# Mutating a minibinder against a PepSY-like protein

Our target was a PepSY-like domain-containing protein from Bacteroidota, possibly a single domain of the full protein.

Target sequence: MKNEITLILVVFSMSYTQAQDVFTSKVPSVILNNFNLKYPKAKDVEWEKKGTNYQVEFELGWNKDHEIWYTPTGKIVKHKEDISKNKLPDKVQNVIKTNFKNYRVHDVERTSSHSYVVYKLDLNSLLNTDWDLVLDESGKILSKTRD

Starting binder: SIIKALIQVLLPQIYALDNAKTEVKDNADDPEEMRREVANLDAQMAPLEAEVRALKAELDALKAAGGDPDDQ

Here is the predicted structure of the unmutated complex.
């Protein structure tokens, strides 16, 4: 009787563990190792398979959202992250200060890949129409769209 | 115009509070303390923002009416 009860509890425990971790257990170990070494303080970690790549969404610090795309071999293809406006390159900050006087930078998203880095900014004004900007690291405006 | 001048007095105060909020978020060690400080800064900004919006609406109404002779 005790052995039968113990076996049932172990089977249920294994089933719950497998169900909760099934998608994570399908992520290649090289990706998990690289991720856990680099982001040991990540919270709300969610994995998905996106075609042949693996995507992770997670949070660092206070409401700093991250998305990383990995190849099956653990190389980063793309990384999107929320950053503070104070972490923008100086050239980008200067472009905003000079060309968007009376605007507040509301959100900053940094996107990096193998060959480029871009910054997406939401600019808000109490006086004017809001803007979505995309800039490169040198402060060149790549896109300017009204909200 | 007098309305434009009042807006120009208020905007730097709003920007200073917004920058202080960014600094609190960047440097906080305690999430609960950070939340209280952010809420306090938002509470200080809200009446200033409301005043700027009211002044902007007044300015726009004067322009529609053929308005403020200082308005360029």
């Amino acid at each position: 009787m005790k052995n039968e009860i113990t076996l049932i509890l172990v089977v249920f425990s294994m089933s719950y563990t497998q169900a909760q971790d099934v998608f994570t257990s399908k992520v290649p170990s090289v990706i998990l190792n690289n991720f856990n070494l680099k982001y040991p303080k990540a919270k709300d970690v969610e994995w998905e398979k996106k075609g042949t790549n693996y995507q992770v969404e997670f949070e660092l610090g206070w409401n700093k959202d991250h998305e990383i795309w990995y190849t099956p071999t653990g190389k980063i293809v793309k990384h999107k992250e929320d950053i503070s406006k104070n972490k923008l390159p100086d050239k980008v900050q200067n472009v905003i200060k000079t060309n968007f006087k009376n605007y507040r930078v509301h959100d900053v998203e940094r996107t990096s890949s193998h060959s480029y880095v871009v910054y997406k900014l939401d600019l808000n004004s109490l006086l004017n129409t809001d803007w979505d900007l995309v800039l490169d690291e040198s402060g060149k405006i790549l896109s300017k769209t009204r909200d | 115009s007098i309305i434009k001048a009042l807006i120009q007095v208020l905007l730097p105060q709003i920007y200073a509070l917004d920058n202080a909020k960014t600094e609190v978020k960047d440097n906080a060690d305690d999430p609960e303390e950070m939340r209280r400080e952010v809420a306090n800064l938002d509470a200080q900004m809200a009446p200033l923002e409301a005043e700027v919006r009211a002044l902007k609406a007044e300015l726009d109404a004067l322009k529609a009416a053929g308005g403020d002779p200082d308005d360029q």

Every structure and every effect on binding described here came from computation rather than experiment.

## L11H and K56P

The L11H/K56P mutant was predicted to bind far less avidly than the starting design, our first reference. Binder L11, on helix 1, and K56, on helix 2, had both rested against target L127, and the mutant could not be placed on the target with confidence. Histidine is more polar than leucine and proline disrupts helices, so either could have been responsible.

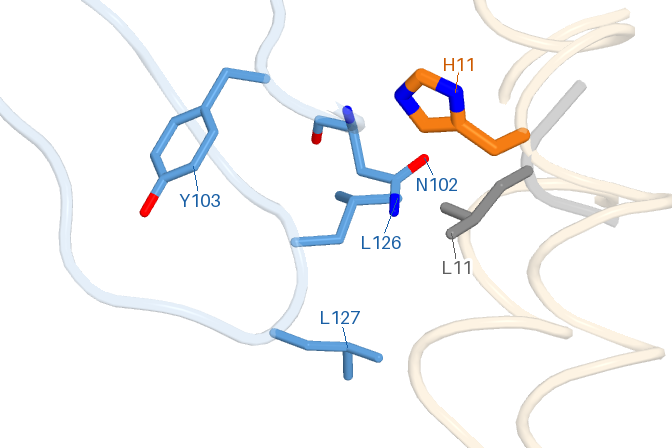
Binder L11H near target N102, Y103, L126 and L127, with the old side chain in gray, the new one in orange and target residues in blue. Throughout, dashed lines are the polar contacts of just the one model drawn; the text follows the consensus of the predictions, so the two can differ.

## L6K

Our model estimated that L6K, on helix 1, boosted binding. Neither the leucine nor the lysine had a lasting contact with the target, and elsewhere binder K25 lost its packing against target W62, so the contacts did not explain the gain. We carried L6K forward as the new reference.

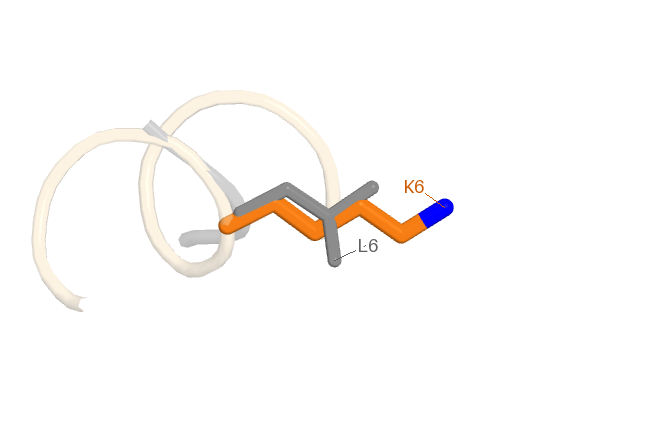
Binder L6K, with no target residue near enough to draw.

## K56P

We assessed K56P alone; the binder was predicted to underperform the reference by a wide margin. The lysine had lain against target L127, which the proline hardly reached. Binder V52 picked up a contact with L127, but binder R53 came close to target R104, positive charge beside positive charge.

Proline lacks both lysine's long hydrocarbon stem and the backbone NH that a helix uses for hydrogen bonding, so it probably cost packing and distorted helix 2. It might have been enough to account for our first result, which left L11H unresolved.

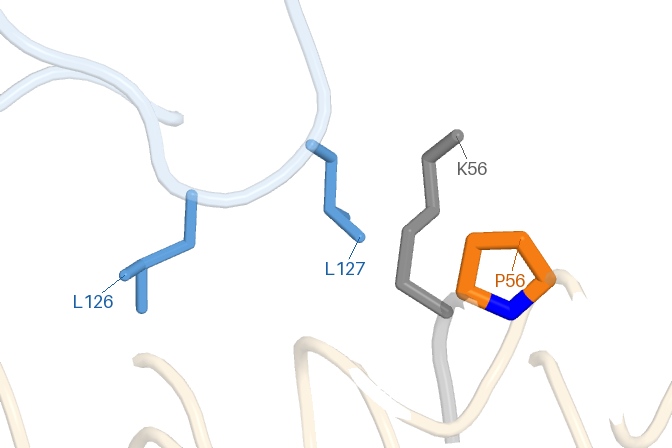
Binder K56P beside target L126 and L127.

## Y15R and E49L

Y15R on helix 1 with E49L on helix 2 greatly weakened predicted binding, and left no reliable model of the complex. In the reference, binder Y15 had packed against target N102 and R104 and hydrogen-bonded to the N102 backbone. Binder E49 had formed a salt bridge with R104 and touched target L126.

Think of this from the side of R104: the pair took away a negative partner and offered a positive neighbour in place of a ring. That was a plausible cause, though we could not divide the blame.

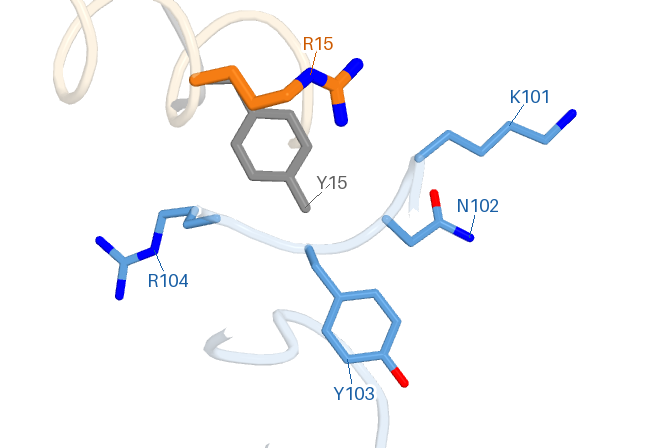
Binder Y15R with target K101, N102, Y103 and R104.

## P12N and Q72V

With P12N and Q72V included, the binder was expected to outbind the reference. Position 12 lay in helix 1 and position 72 at the C-terminal tip, and neither held a stable contact with the target before or after. Elsewhere, though, binder Q8 gained a hydrogen bond to target N102, and binder L11 now packed steadily against target L127.

Removing a proline may have let that stretch of helix settle against the target, but neither mutation was tested alone. Both joined L6K in the reference.

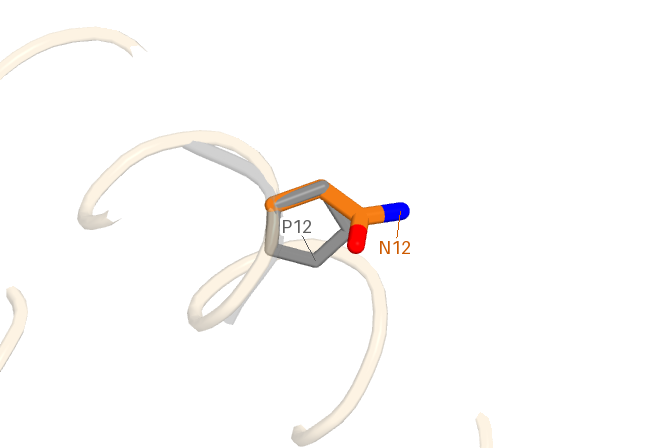
Binder P12N, with no target residue within drawing range.

## K63V

The K63V mutant was predicted to bind about as well as the reference. At this helix 2 position, neither lysine nor valine engaged the target, so losing the charge appeared to matter little. We kept the lysine.

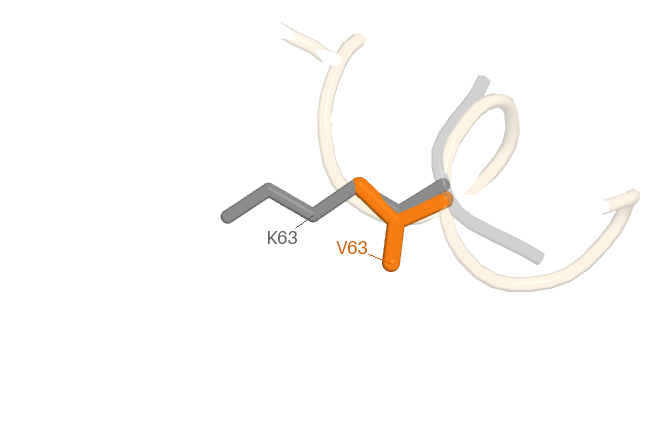
Binder K63V, with no target residue close enough to show.

## D26E

Our model estimated that D26E, on helix 1, diminished binding. The aspartate had hydrogen-bonded to target S84. The glutamate kept that bond, packed against S84 and added a salt bridge to target K64.

On contacts alone, you might have expected a gain. Perhaps the extra methylene group fitted awkwardly where a shorter acid had already reached its partner, but the contacts themselves did not account for the loss. D26 stayed.

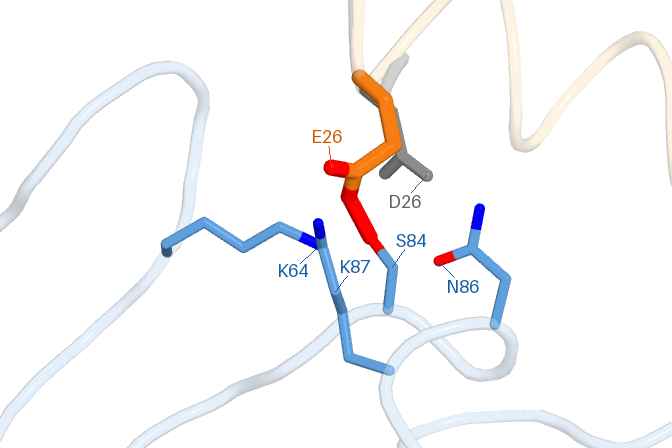
Binder D26E among target K64, S84, N86 and K87.

## D71A

We assessed D71A; in the prediction, the binder performed like the reference. The position lay in the C-terminal tail, with no persistent target contact as either aspartate or alanine, and the mutation was not kept.

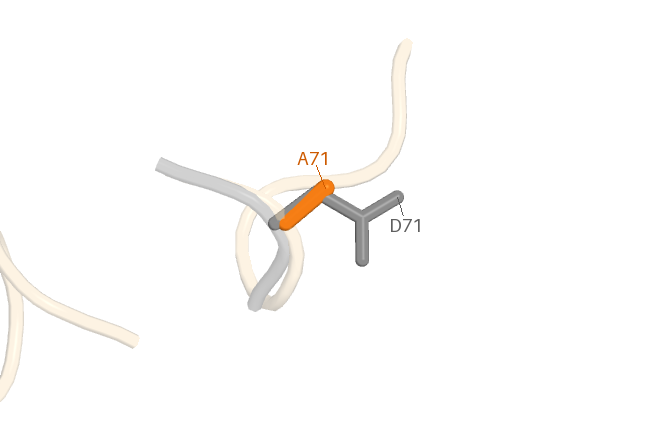
Binder D71A, with no target residue near enough to appear.

## L10Y

L10Y, in helix 1 of the binder, left predicted binding much as it was. Its neighbour L11 touched the target, but position 10 had no regular partner there, and the larger aromatic ring found none either. We stayed with leucine.

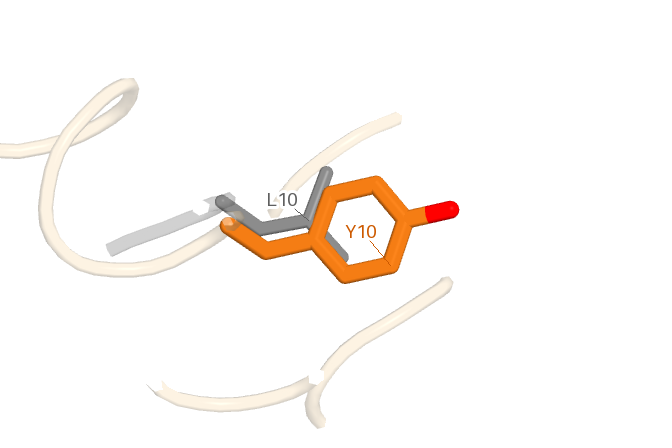
Binder L10Y, without any target residue in drawing range.

## D18N and V52Y

With D18N and V52Y together, the binder was expected to fall far short of the reference, and its position on the target became uncertain. Binder D18, on helix 1, had made a salt bridge with target K85 and packed against target R104. Binder V52, on helix 2, had sat against target L126.

Asparagine kept the size of aspartate but gave up its charge, while tyrosine was much bulkier than valine. A lost ion pair, crowding or both could have explained the result.

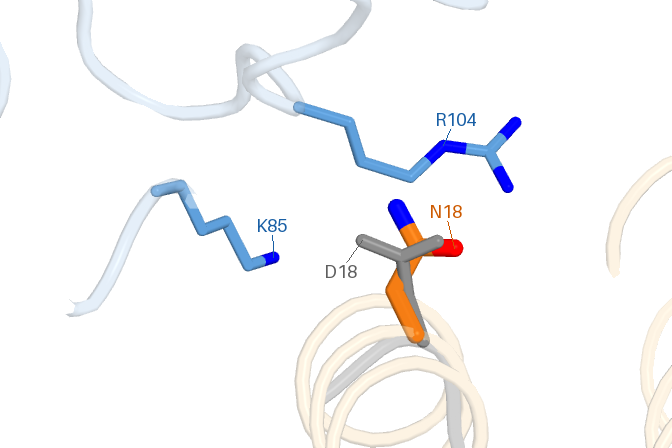
Binder D18N with target K85 and R104, the mutant superimposed on the earlier design's pose.

## N40S and L41Y

The N40S/L41Y mutant was likely, by our calculation, to bind about as avidly as the reference. These adjacent helix 2 positions made no sustained contact with the target in either form, which fitted that result. Neither mutation was retained.

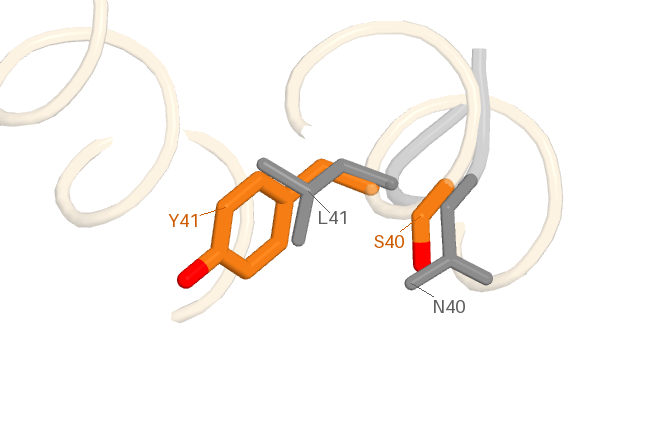
Binder N40S and L41Y, with no target residue close enough to draw.

## D26Q and E49Q

Our model estimated that D26Q with E49Q sharply diminished binding, and it found no dependable arrangement for the complex. Binder D26 had hydrogen-bonded to target S84, while E49 had paired with target R104 and leaned on L126.

Glutamine can still hydrogen-bond, but it cannot form a salt bridge, and at position 26 it also added length, as glutamate had. Both acids faced a lysine- and arginine-rich surface, so neutralizing them may have been costly, although the pair did not tell us which mattered more.

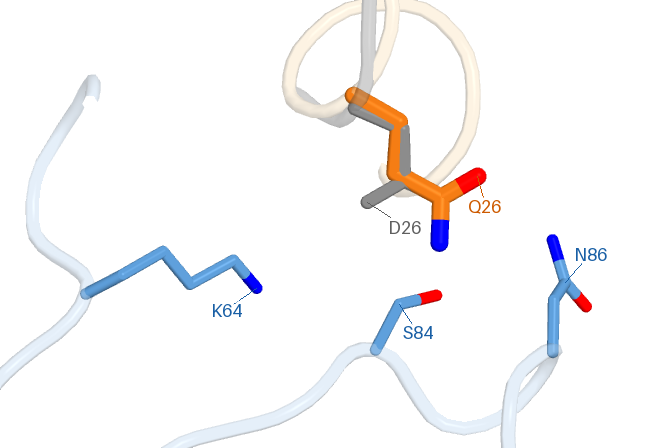
Binder D26Q with target K64, S84 and N86, the mutant laid over the earlier design's pose.

## T22Y

We assessed T22Y, on helix 1; the binder was predicted to underperform the reference badly. Threonine had packed against target K85. Tyrosine still did, and it also hydrogen-bonded to the backbone of target H106.

Once again an added contact accompanied a poorer prediction. The contacts offered no explanation, though a large ring may have been hard to accommodate in a space suited to threonine.

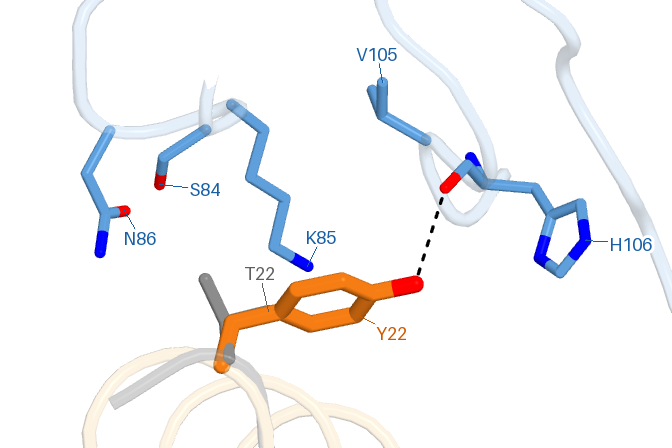
Binder T22Y with target S84, K85, N86, V105 and H106.

## D18P and E23Q

D18P and E23Q, both in helix 1 of the binder, severely weakened predicted binding, with no convincing bound structure. D18 had bridged to target K85 and touched R104, and E23 had hydrogen-bonded to target N86.

Proline removed that salt bridge and probably bent the helix where it met the target. Glutamine looked the milder substitution, since it could in principle keep a hydrogen bond, but that was a chemical guess without single mutants to support it.

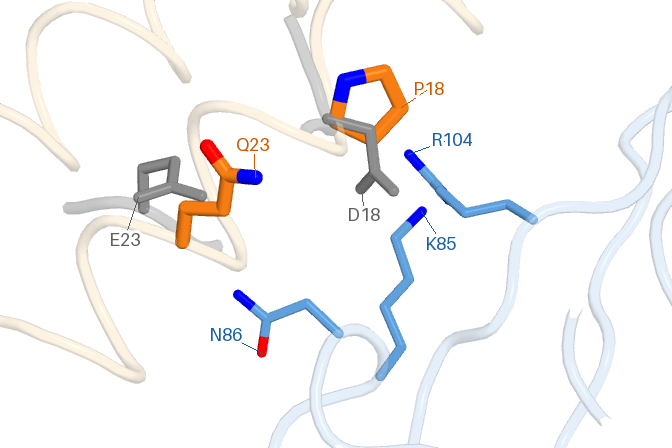
Binder D18P and E23Q with target K85, N86 and R104.

## E51K

With E51K in place, the binder was expected to track the reference closely. The position lay on helix 2 between the interface residues E49 and V52, yet neither side chain held on to the target. Even a charge reversal seemed tolerable when the residue had no partner. We kept the glutamate.

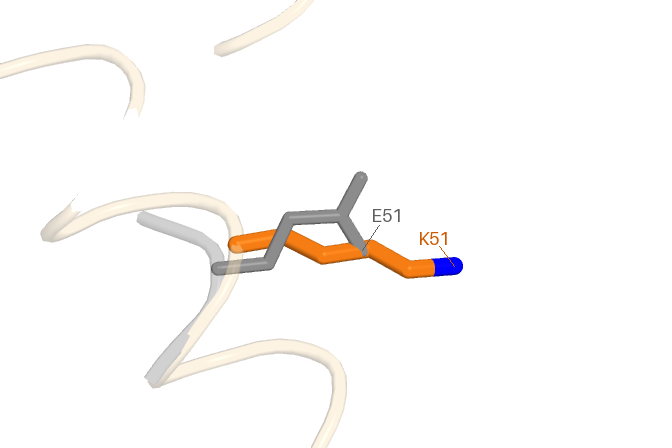
Binder E51K, with no target residue near enough to show.

## N19L

The N19L mutant was predicted to bind about as well as the reference. Asparagine at this helix 1 position had hydrogen-bonded to target K85, whereas leucine made no lasting contact. That bond therefore looked dispensable, perhaps because binder D18 already gave K85 a charged partner. The reference was unchanged.

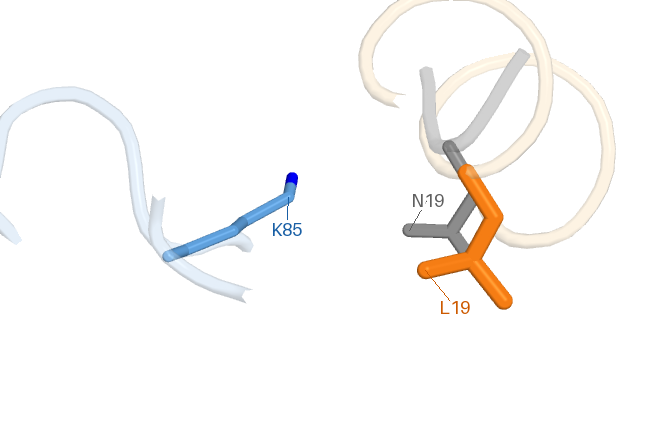
Binder N19L beside target K85.

## I14Q and E49R

Our model estimated that I14Q with E49R greatly diminished binding, and it could not settle on a bound structure. Binder I14, on helix 1, had packed against target R104, the same residue with which E49 had formed its salt bridge while touching L126.

Glutamine made the packing surface more polar, and arginine presumably turned attraction into repulsion. Every E49 mutant so far had fared very poorly, but each had carried a second mutation.

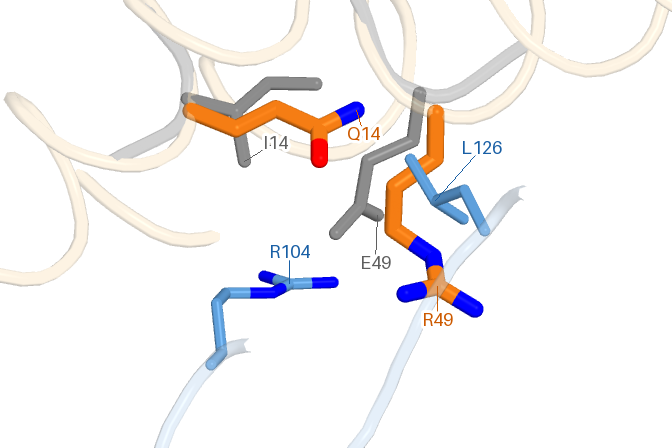
Binder E49R and I14Q with target R104 and L126, the mutant overlaid on the earlier design's pose.

## D26L

We assessed D26L; the binder was predicted to trail the reference by a long way, and it had no trustworthy placement on the target. A leucine side chain could not replace the hydrogen bond from aspartate to target S84, and it put a hydrophobic group in polar surroundings. Taken with D26E and the double mutant containing D26Q, this suggested that the site favored a side chain both short and polar.

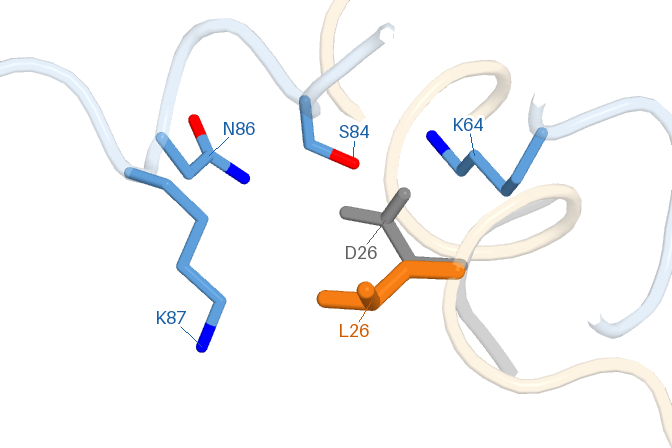
Binder D26L among target K64, S84, N86 and K87.

## Y15F and N19D

Y15F and N19D, together on helix 1, strengthened predicted binding. Phenylalanine lost tyrosine's hydrogen bond to the backbone of target N102 but still packed against N102 and R104. Aspartate turned the hydrogen bond to target K85 into a salt bridge, and elsewhere binder R53 gained packing against target L126.

A second acid beside K85 made chemical sense, and the ring at position 15 apparently managed without its hydroxyl. Still, we could credit only the pair, and both mutations were carried forward.

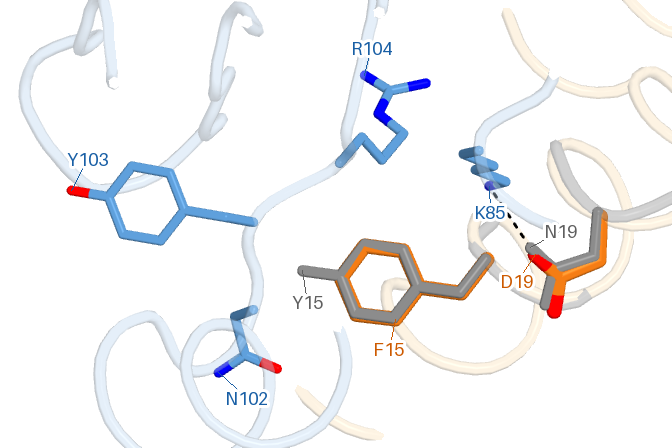
Binder Y15F and N19D with target K85, N102, Y103 and R104.

## The final design and what the target asked for

That mutant was our best overall, carrying L6K, P12N, Y15F, N19D and Q72V. It had a confidently modelled interface and was predicted to bind far better than the starting design.

Final binder: SIIKAKIQVLLNQIFALDDAKTEVKDNADDPEEMRREVANLDAQMAPLEAEVRALKAELDALKAAGGDPDDV

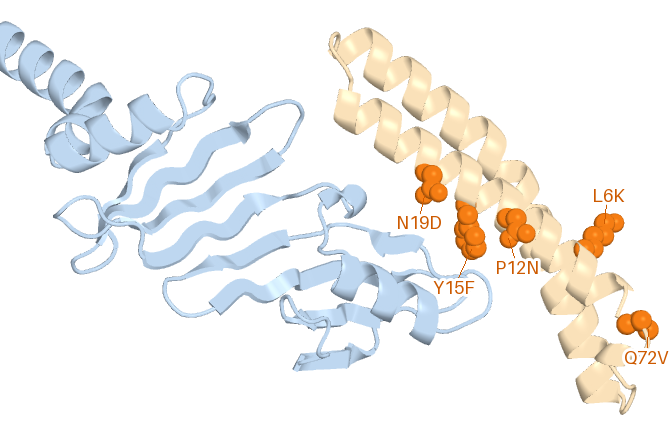
The whole final complex, with the target in pale blue, the binder in pale orange and the side chains that differ from the start as orange spheres.

So what did the predictions favor? First, they favored acids facing the target's positive charges: binder D18 and D19 against K85, and E49 against R104. That evidence came from paired mutations, so their individual worth remained uncertain. The clearest single-position preference was the short aspartate at 26, hydrogen-bonded to target S84, with binder Q8 supplying another polar contact at target N102.

Second, they favored nonpolar packing around those charges. Binder I14 and an aromatic ring at 15 covered target R104, and a compact T22 sat against K85. Binder I7, L11 and K56 met target L127, while V52 and R53 met L126. Binder P31 and M34 rested on target W62, though we never varied them.

Finally, the predictions argued against proline within the contacting stretches of helix, a bulky ring at 22, a longer or hydrophobic residue at 26 and, more tentatively, lost acids or added positive charge near target K85 and R104. Positions without a target partner were mostly tolerant, though some changes there raised predicted binding, and an extra contact alone did not guarantee a better prediction.